Changes to a minibinder against an Apea-like HEPN domain-containing protein

The starting design was a 66-residue minibinder with three helices, and it could not be placed on its target with any confidence. That target was an Apea-like HEPN domain-containing protein from an unclassified Mesorhizobium, possibly represented here by a single domain. All structures and all shifts in binding were predicted computationally, and none was confirmed by measurement.

Target sequence: MQTAPPPTGLWKQTVKDYLVQRIEPRYLAPIADLTKLNRLRGEGFSVATIQCALIEFLAALRAGENYKYKNPDINNFEYKNSSKLFTEFLANQAPFSNTFTAAAAGDFYRDIRCGLLHEGQSKNGWLVKKGSRAGVVVDWGSPCILYWENLQDAITAYLKQYYRDLEIDQSLQSAFIRKYNHLSTNAI

Starting design: NKKLKKKYKKAREEAIKTKTPEEARKLLEKKLAEIKKEFPELSDEQIEEAIDLGVKSQELYKLQKQ

Predicted structure:
Amino acid sequence: MQTAPPPTGLWKQTVKDYLVQRIEPRYLAPIADLTKLNRLRGEGFSVATIQCALIEFLAALRAGENYKYKNPDINNFEYKNSSKLFTEFLANQAPFSNTFTAAAAGDFYRDIRCGLLHEGQSKNGWLVKKGSRAGVVVDWGSPCILYWENLQDAITAYLKQYYRDLEIDQSLQSAFIRKYNHLSTNAI
Amino acid sequence: NKKLKKKYKKAREEAIKTKTPEEARKLLEKKLAEIKKEFPELSDEQIEEAIDLGVKSQELYKLQKQ
Repeated sequence: MQTAPPPTGLWKQTVKDYLVQRIEPRYLAPIADLTKLNRLRGEGFSVATIQCALIEFLAALRAGENYKYKNPDINNFEYKNSSKLFTEFLANQAPFSNTFTAAAAGDFYRDIRCGLLHEGQSKNGWLVKKGSRAGVVVDWGSPCILYWENLQDAITAYLKQYYRDLEIDQSLQSAFIRKYNHLSTNAI
Repeated sequence: NKKLKKKYKKAREEAIKTKTPEEARKLLEKKLAEIKKEFPELSDEQIEEAIDLGVKSQELYKLQKQ
């Protein structure tokens, strides 16, 4: 008995029908709409908050890991330490690795991600600005400055490459299948 | 609803063990019909989507094992 060959284009269809159709309307389009308003004070904080949520999701998606509060088992691809997952993703994945060392990603996690989520503000005096002429995502100065429009460009570039890699990289495909099964089972 | 989630999760685990997407669909149709009897508030659309998601999962799992 022979197995049938894999369906041609299954991964292209999966990326289009599942990932693009979820990430675009839930994250990318709303961020783009906020960018256009220009009338709102605090829009940079709102955009950065959504961006941090998306980054954390993409980190878990790439790793094929599922959050578990009680007794996570790494051999079953479960995690509880959101800081480690988030910071390692930024430090290791292009284009984010052009901006973030592991230590710098830790500062960003503490001061931007946790500040915005838990305190409604950045911590340690960070400024949150729209964009820079040089395309800098973070100016690591005093104060540190996050340029959220340039972070959005980095996220978009990451996604474009990730979607292409998913069509051919078996370890990414395995990671995605773990996430897909977990997410789709939990949606009901 | 924890009971619904538990029953559906078990149905999904059984479906990914089947050999073909067609077998997975038949199994899920049977299991989701039983679930709908216990949880009649679920719409036909929700039931069909739950089946479709499980069939796609089976298809992806078998692709990876080849």

Each mutant was made from, and compared with, the best design so far, called the baseline. Changed residues always belong to the binder.

1. The first mutant had leucine in place of Ala50 and asparagine in place of Ser57, and against the baseline it was predicted to bind more weakly. Both changes enlarged small side chains on helix 3. Neither design had a reliable placement on the target, so contacts could not explain the loss.

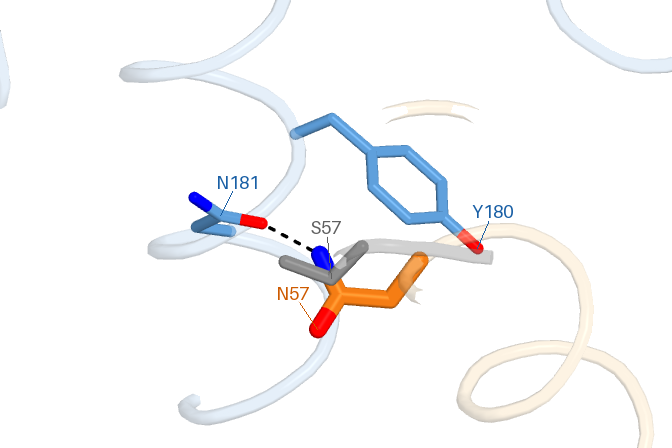
Asparagine in place of Ser57 near target Tyr180 and Asn181, with the old side chain gray, the new one orange and target residues blue. These views use one predicted model apiece and draw its polar contacts as dashes; the description keeps to bonds found in a majority of the models.

2. Serine in place of Lys56 was evaluated for its effect on binding, and the computed call was unfavorable. The change removed a long, positively charged side chain from helix 3. How the binder sat remained uncertain, leaving no structural explanation.

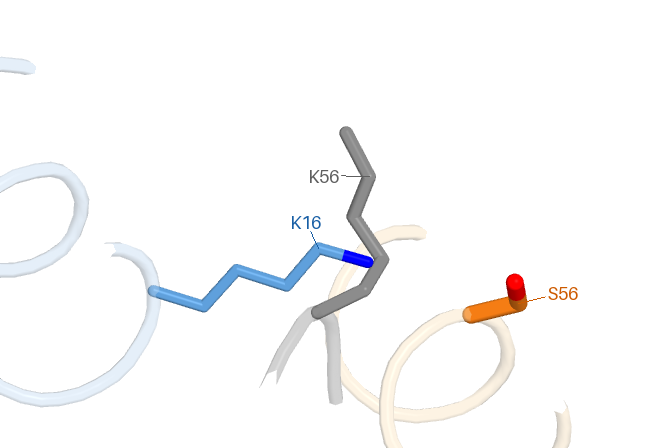
Serine in place of Lys56 near target Lys16, with the old binder laid onto the new pose.

3. The model suggested that arginine in place of Lys56 greatly enhanced recognition of the target. The binder now took a well-defined position, with Arg56 resting against target Leu10 and Tyr180, hydrogen bonding to Thr14 and forming a salt bridge with Asp17. Lysine is also positive, so charge alone was unlikely to be the reason. Arginine ends in a flat guanidinium group that can donate hydrogen bonds in several directions, which probably suited the neighboring threonine and aspartate. This mutant became the baseline.

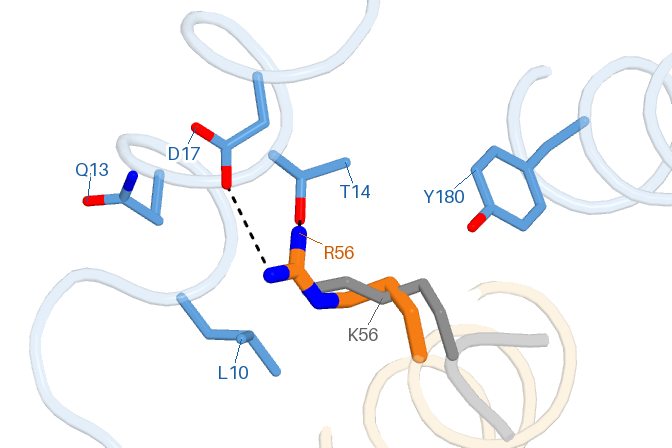
Arginine in place of Lys56, with target Leu10, Gln13, Thr14, Asp17 and Tyr180.

4. Tyrosine in place of Leu4, phenylalanine in place of Leu60 and histidine in place of Tyr61 were tried together, and modelled binding dropped sharply. On helix 1, Leu4 had touched target Ile188. On helix 3, Leu60 had nestled against target Leu10, Trp11 and Ile177, while Tyr61 had met target Ile177 and hydrogen bonded to Asn181. The mutant could no longer be placed reliably. A rigid ring may have fitted the hydrophobic patch around position 60 poorly, but no change was tested alone.

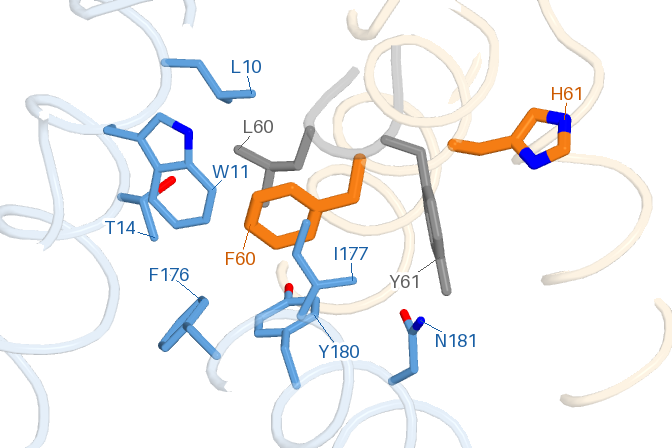
Phenylalanine in place of Leu60 and histidine in place of Tyr61, with target residues including Leu10, Trp11, Ile177 and Asn181.

5. With methionine in place of Glu59, the binder was expected to hold the target less tightly. Either side chain at this helix 3 position only grazed target Leu10, so the more hydrophobic one brought no evident packing there. Elsewhere, binder Lys5 lost target Thr185 and Asn186, and binder Arg12 traded a hydrogen bond to the target's Asn181 backbone for one to Ser184. New contacts from binder Lys9 and Leu60 apparently did not compensate.

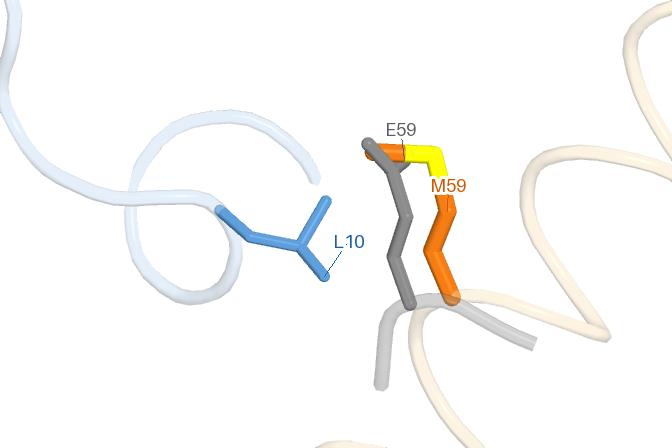
Methionine in place of Glu59, with target Leu10.

6. When introduced together, leucine in place of Tyr8, phenylalanine in place of Arg12 and phenylalanine in place of Ile35 impaired predicted binding. On helix 1, Leu8 preserved the contacts with target Thr185 and Ile188. Arg12 had hydrogen bonded to target Thr185 and the Asn181 backbone, whereas Phe12, whose side chain has no donor, merely leaned on Thr185. Position 35, on helix 2, made no lasting target contact in either form. The missing hydrogen bonds were a plausible cause, though not an isolated one.

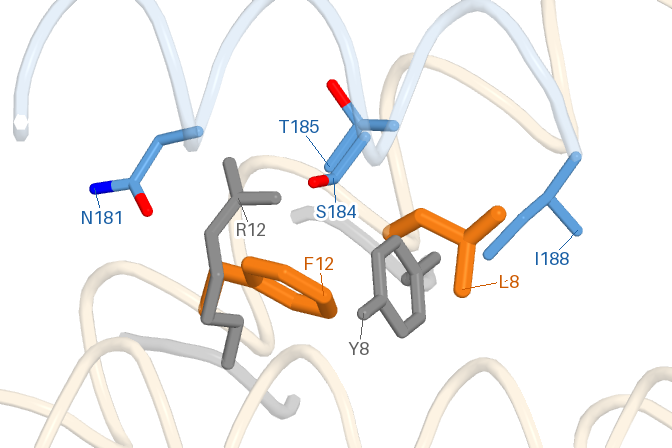
Phenylalanine in place of Arg12 and leucine in place of Tyr8, with target Asn181, Ser184, Thr185 and Ile188.

7. Against the baseline, the mutant with arginine in place of Lys5 and threonine in place of Tyr61 was predicted to bind far more tightly. Arg5, on helix 1, kept lysine's contacts with target Thr185 and Asn186 and added a hydrogen bond to the Asn186 backbone. Thr61 gave up the bond to target Asn181 and scarcely reached Ile177, but binder Ser57 now met target Tyr180, and binder Leu60 met target Phe176. The new bond may have helped, and so may a smaller residue that let helix 3 settle closer. Both changes were carried forward.

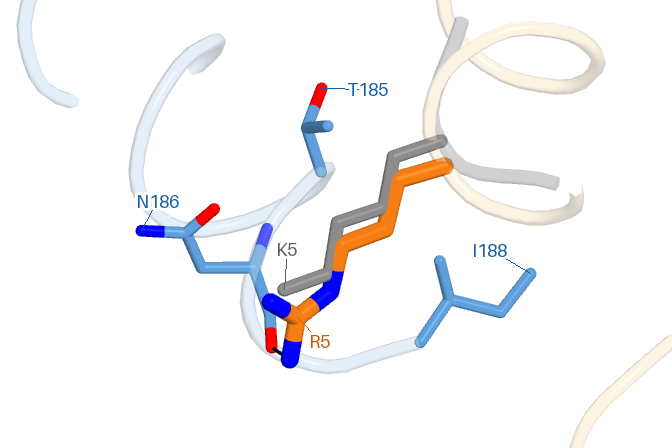
Arginine in place of Lys5, with target Thr185, Asn186 and Ile188.

8. Glutamine in place of Leu42 and glutamine in place of Arg56 were evaluated together, and the computed verdict on binding was strongly unfavorable. The binder lost its defined position. Leu42, in a loop, had only brushed target Ile188, whereas Arg56 had engaged target Leu10, Thr14, Asp17 and Tyr180. Neutral glutamine cannot form the salt bridge, which made position 56 the likelier source of the loss.

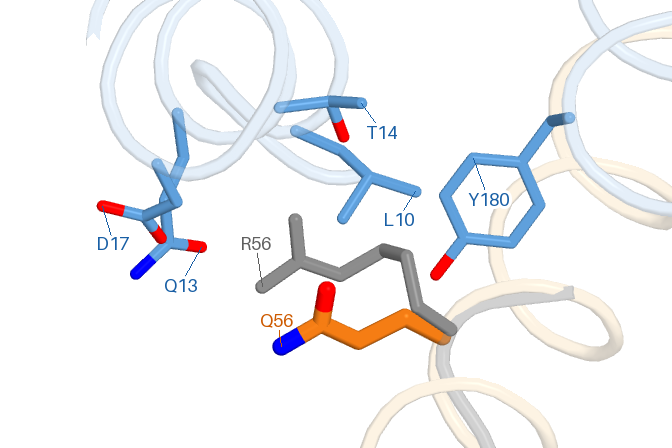
Glutamine in place of Arg56, laid onto the earlier design's pose, with target Leu10, Gln13, Thr14, Asp17 and Tyr180.

9. The model suggested that glutamine in place of Arg5, with methionine in place of Glu59, severely hindered recognition of the target. Arg5 had lain along target Thr185 and Asn186, bonding to the latter's backbone, and Glu59 had by now settled against target Leu10. The mutant had no dependable placement. Methionine alone had been harmful in an earlier baseline, and losing arginine's reach may have added to the damage.

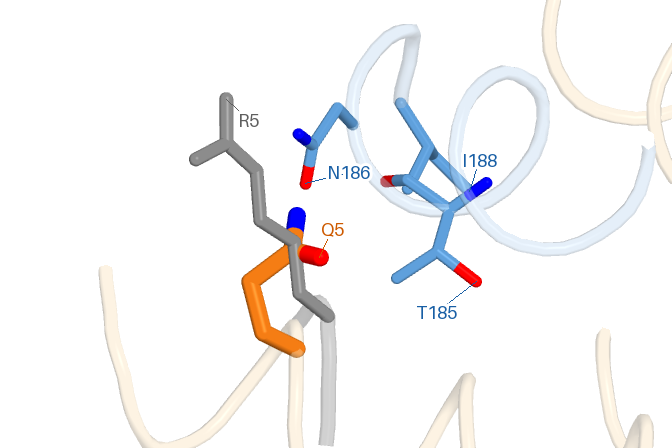
Glutamine in place of Arg5, laid onto the earlier design's pose, with target Thr185, Asn186 and Ile188.

10. Valine in place of Leu4, tyrosine in place of Leu53 and asparagine in place of Gln64 were tried, and binding rose, according to the model. Val4 still touched target Ile188. Tyr53, on helix 3, kept leucine's contacts with target Tyr18, Tyr180 and Ser184, along with a hydrogen bond from its own backbone to Tyr180. Asn64 stayed against target Ile177 and exchanged contact with Gln173 for a hydrogen bond to Ser174. Either that shorter amide or a ring among the target's tyrosines could have helped, but the credit could not be divided. All three changes entered the baseline.

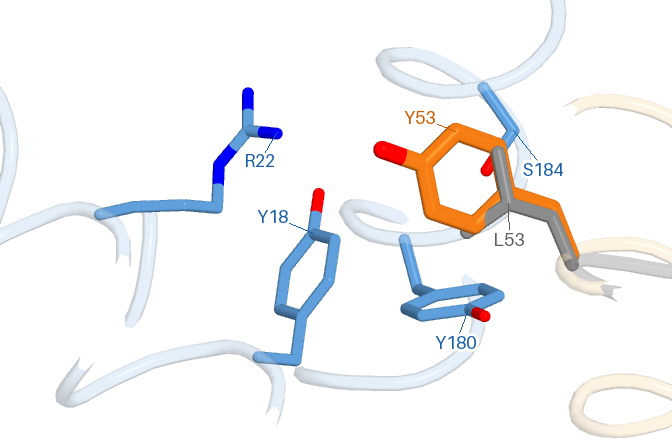
Tyrosine in place of Leu53, with target Tyr18, Arg22, Tyr180 and Ser184.

11. With phenylalanine in place of both Tyr8 and Tyr53, the binder was expected to bind less tightly. Each change removed only a hydroxyl group. Phe8 retained target Thr185 and Ile188 but lost Ser184, and Phe53 retained its packing but lost the hydrogen bond to target Tyr180. Since that bond came from the binder's backbone, its loss suggested a small shift in seating.

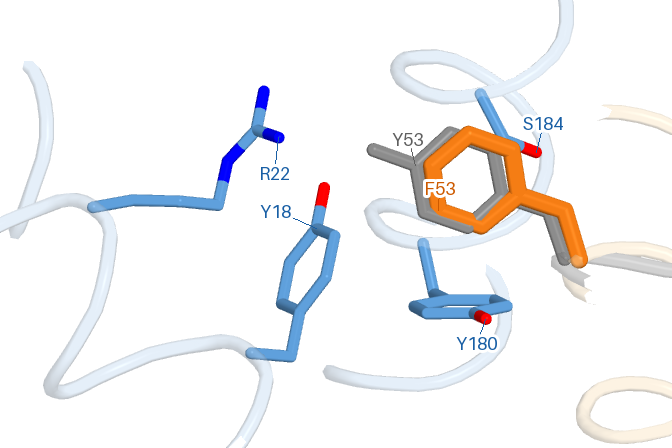
Phenylalanine in place of Tyr53, with target Tyr18, Arg22, Tyr180 and Ser184.

12. When introduced into the baseline, isoleucine in place of Lys9, aspartate in place of Ala50 and aspartate in place of Glu59 greatly impaired predicted binding. Ile9 made fuller contact with target Thr185, Asp50 skimmed target Ile188 as alanine had, and Asp59 still met target Leu10. Binder Arg56 gained packing against target Thr14, but binder Arg12 lost its bond to Thr185 and binder Leu60 lost target Phe176. These modest shifts did not fully explain so large a fall.

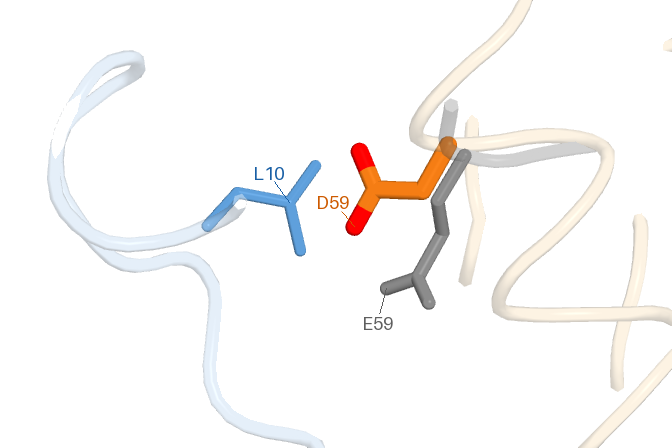
Aspartate in place of Glu59, with target Leu10.

13. The mutant with serine in place of Lys9, tryptophan in place of Tyr53 and asparagine in place of Arg56 was predicted to bind far more weakly than the baseline. Position 9 remained marginal, and Trp53 kept its packing partners but lost the backbone hydrogen bond. Asn56 touched and hydrogen bonded to target Tyr180, but the links to Leu10, Thr14 and Asp17 were gone. As in mutant 8, a shorter, neutral residue at position 56 was the leading suspect, again accompanied by other changes.

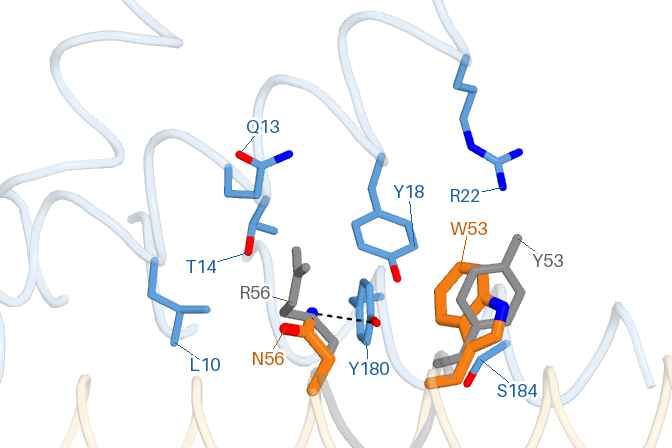
Tryptophan in place of Tyr53 and asparagine in place of Arg56, with target residues including Leu10, Thr14, Tyr18 and Tyr180.

14. Aspartate in place of Leu63 was evaluated, and the computed effect on binding was favorable. Near the end of helix 3, Asp63 preserved leucine's contact with target Leu10 and added a hydrogen bond to Trp11. Tryptophan is largely hydrophobic, but its ring NH can donate to a carboxylate, which may explain the gain. Binder Leu60 also reached target Thr14, and binder Asn64 bonded to the target's Gln170 backbone, although binder Arg56 parted from target Leu10. The change was kept.

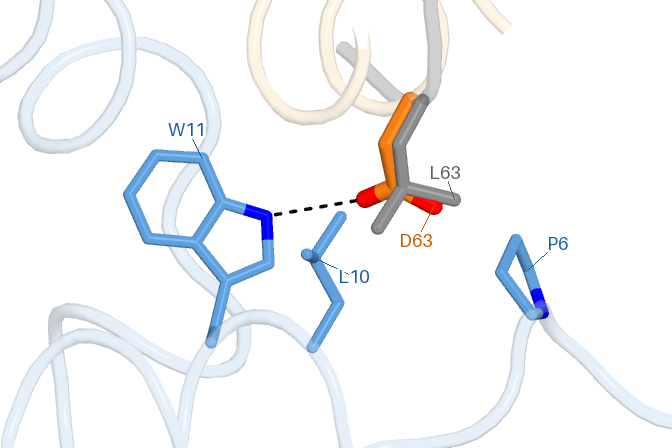
Aspartate in place of Leu63, with target Pro6, Leu10 and Trp11.

15. The model suggested that tyrosine in place of Val4, threonine in place of Glu59 and isoleucine in place of Leu60 hindered recognition of the target. Tyr4 and Thr59 still met target Ile188 and Leu10, respectively, and Ile60 kept leucine's partners while adding target Tyr180. The contacts therefore did not explain the decline. Threonine and isoleucine branch close to the backbone and favor helices less than the residues they replaced, which may have been a cost.

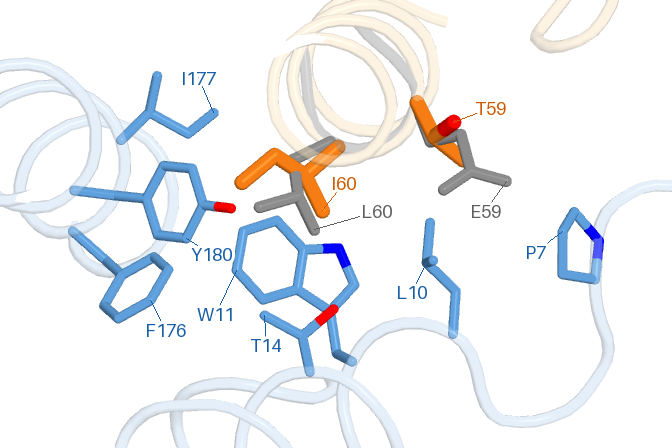
Isoleucine in place of Leu60 and threonine in place of Glu59, with target residues including Leu10, Trp11, Phe176, Ile177 and Tyr180.

The best design overall was mutant 14, which had a confidently modelled interface and was predicted to bind far better than the start. It carried Val4, Arg5, Tyr53, Arg56, Thr61, Asp63 and Asn64.

Final design: NKKVRKKYKKAREEAIKTKTPEEARKLLEKKLAEIKKEFPELSDEQIEEAIDYGVRSQELTKDNKQ

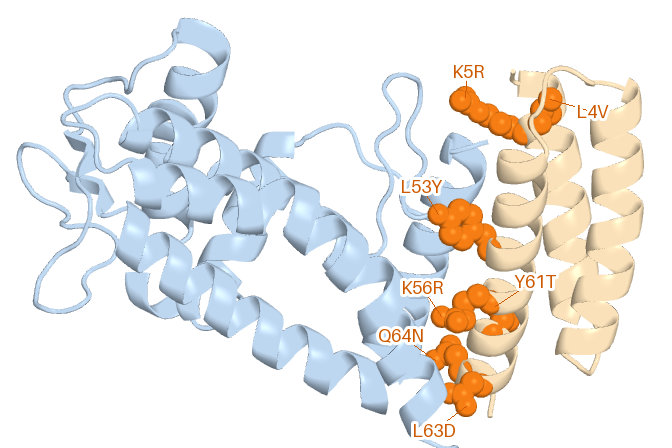
The whole final complex, with the target pale blue, the binder pale orange and side chains that differ from the start as orange spheres.

The predictions favored a binder that engaged this target through helices 1 and 3. On helix 3, the clearest preferences, each shown by a single change, were arginine at 56 for target Thr14 and Asp17, and aspartate at 63 for target Trp11. Between them, leucine at 60 covered the target's hydrophobic Leu10, Trp11, Phe176 and Ile177. Support for tyrosine at 53, small polar residues at 57 and 61, and asparagine at 64 came only from combined changes. On helix 1, the favored designs offered arginines at 5 and 12 to hydrogen bond with target Asn181, Thr185 and Asn186, with valine at 4 and tyrosine at 8 packing alongside.

The predictions argued against shorter, neutral side chains at 56 and against replacing glutamate at 59, where every mutant fared worse. Less directly, they also disfavored glutamine at 5, phenylalanine at 12, phenylalanine or tryptophan at 53, and phenylalanine or isoleucine at 60. Overall, they favored well-placed hydrogen-bonding groups around a compact hydrophobic center over extra hydrophobic bulk.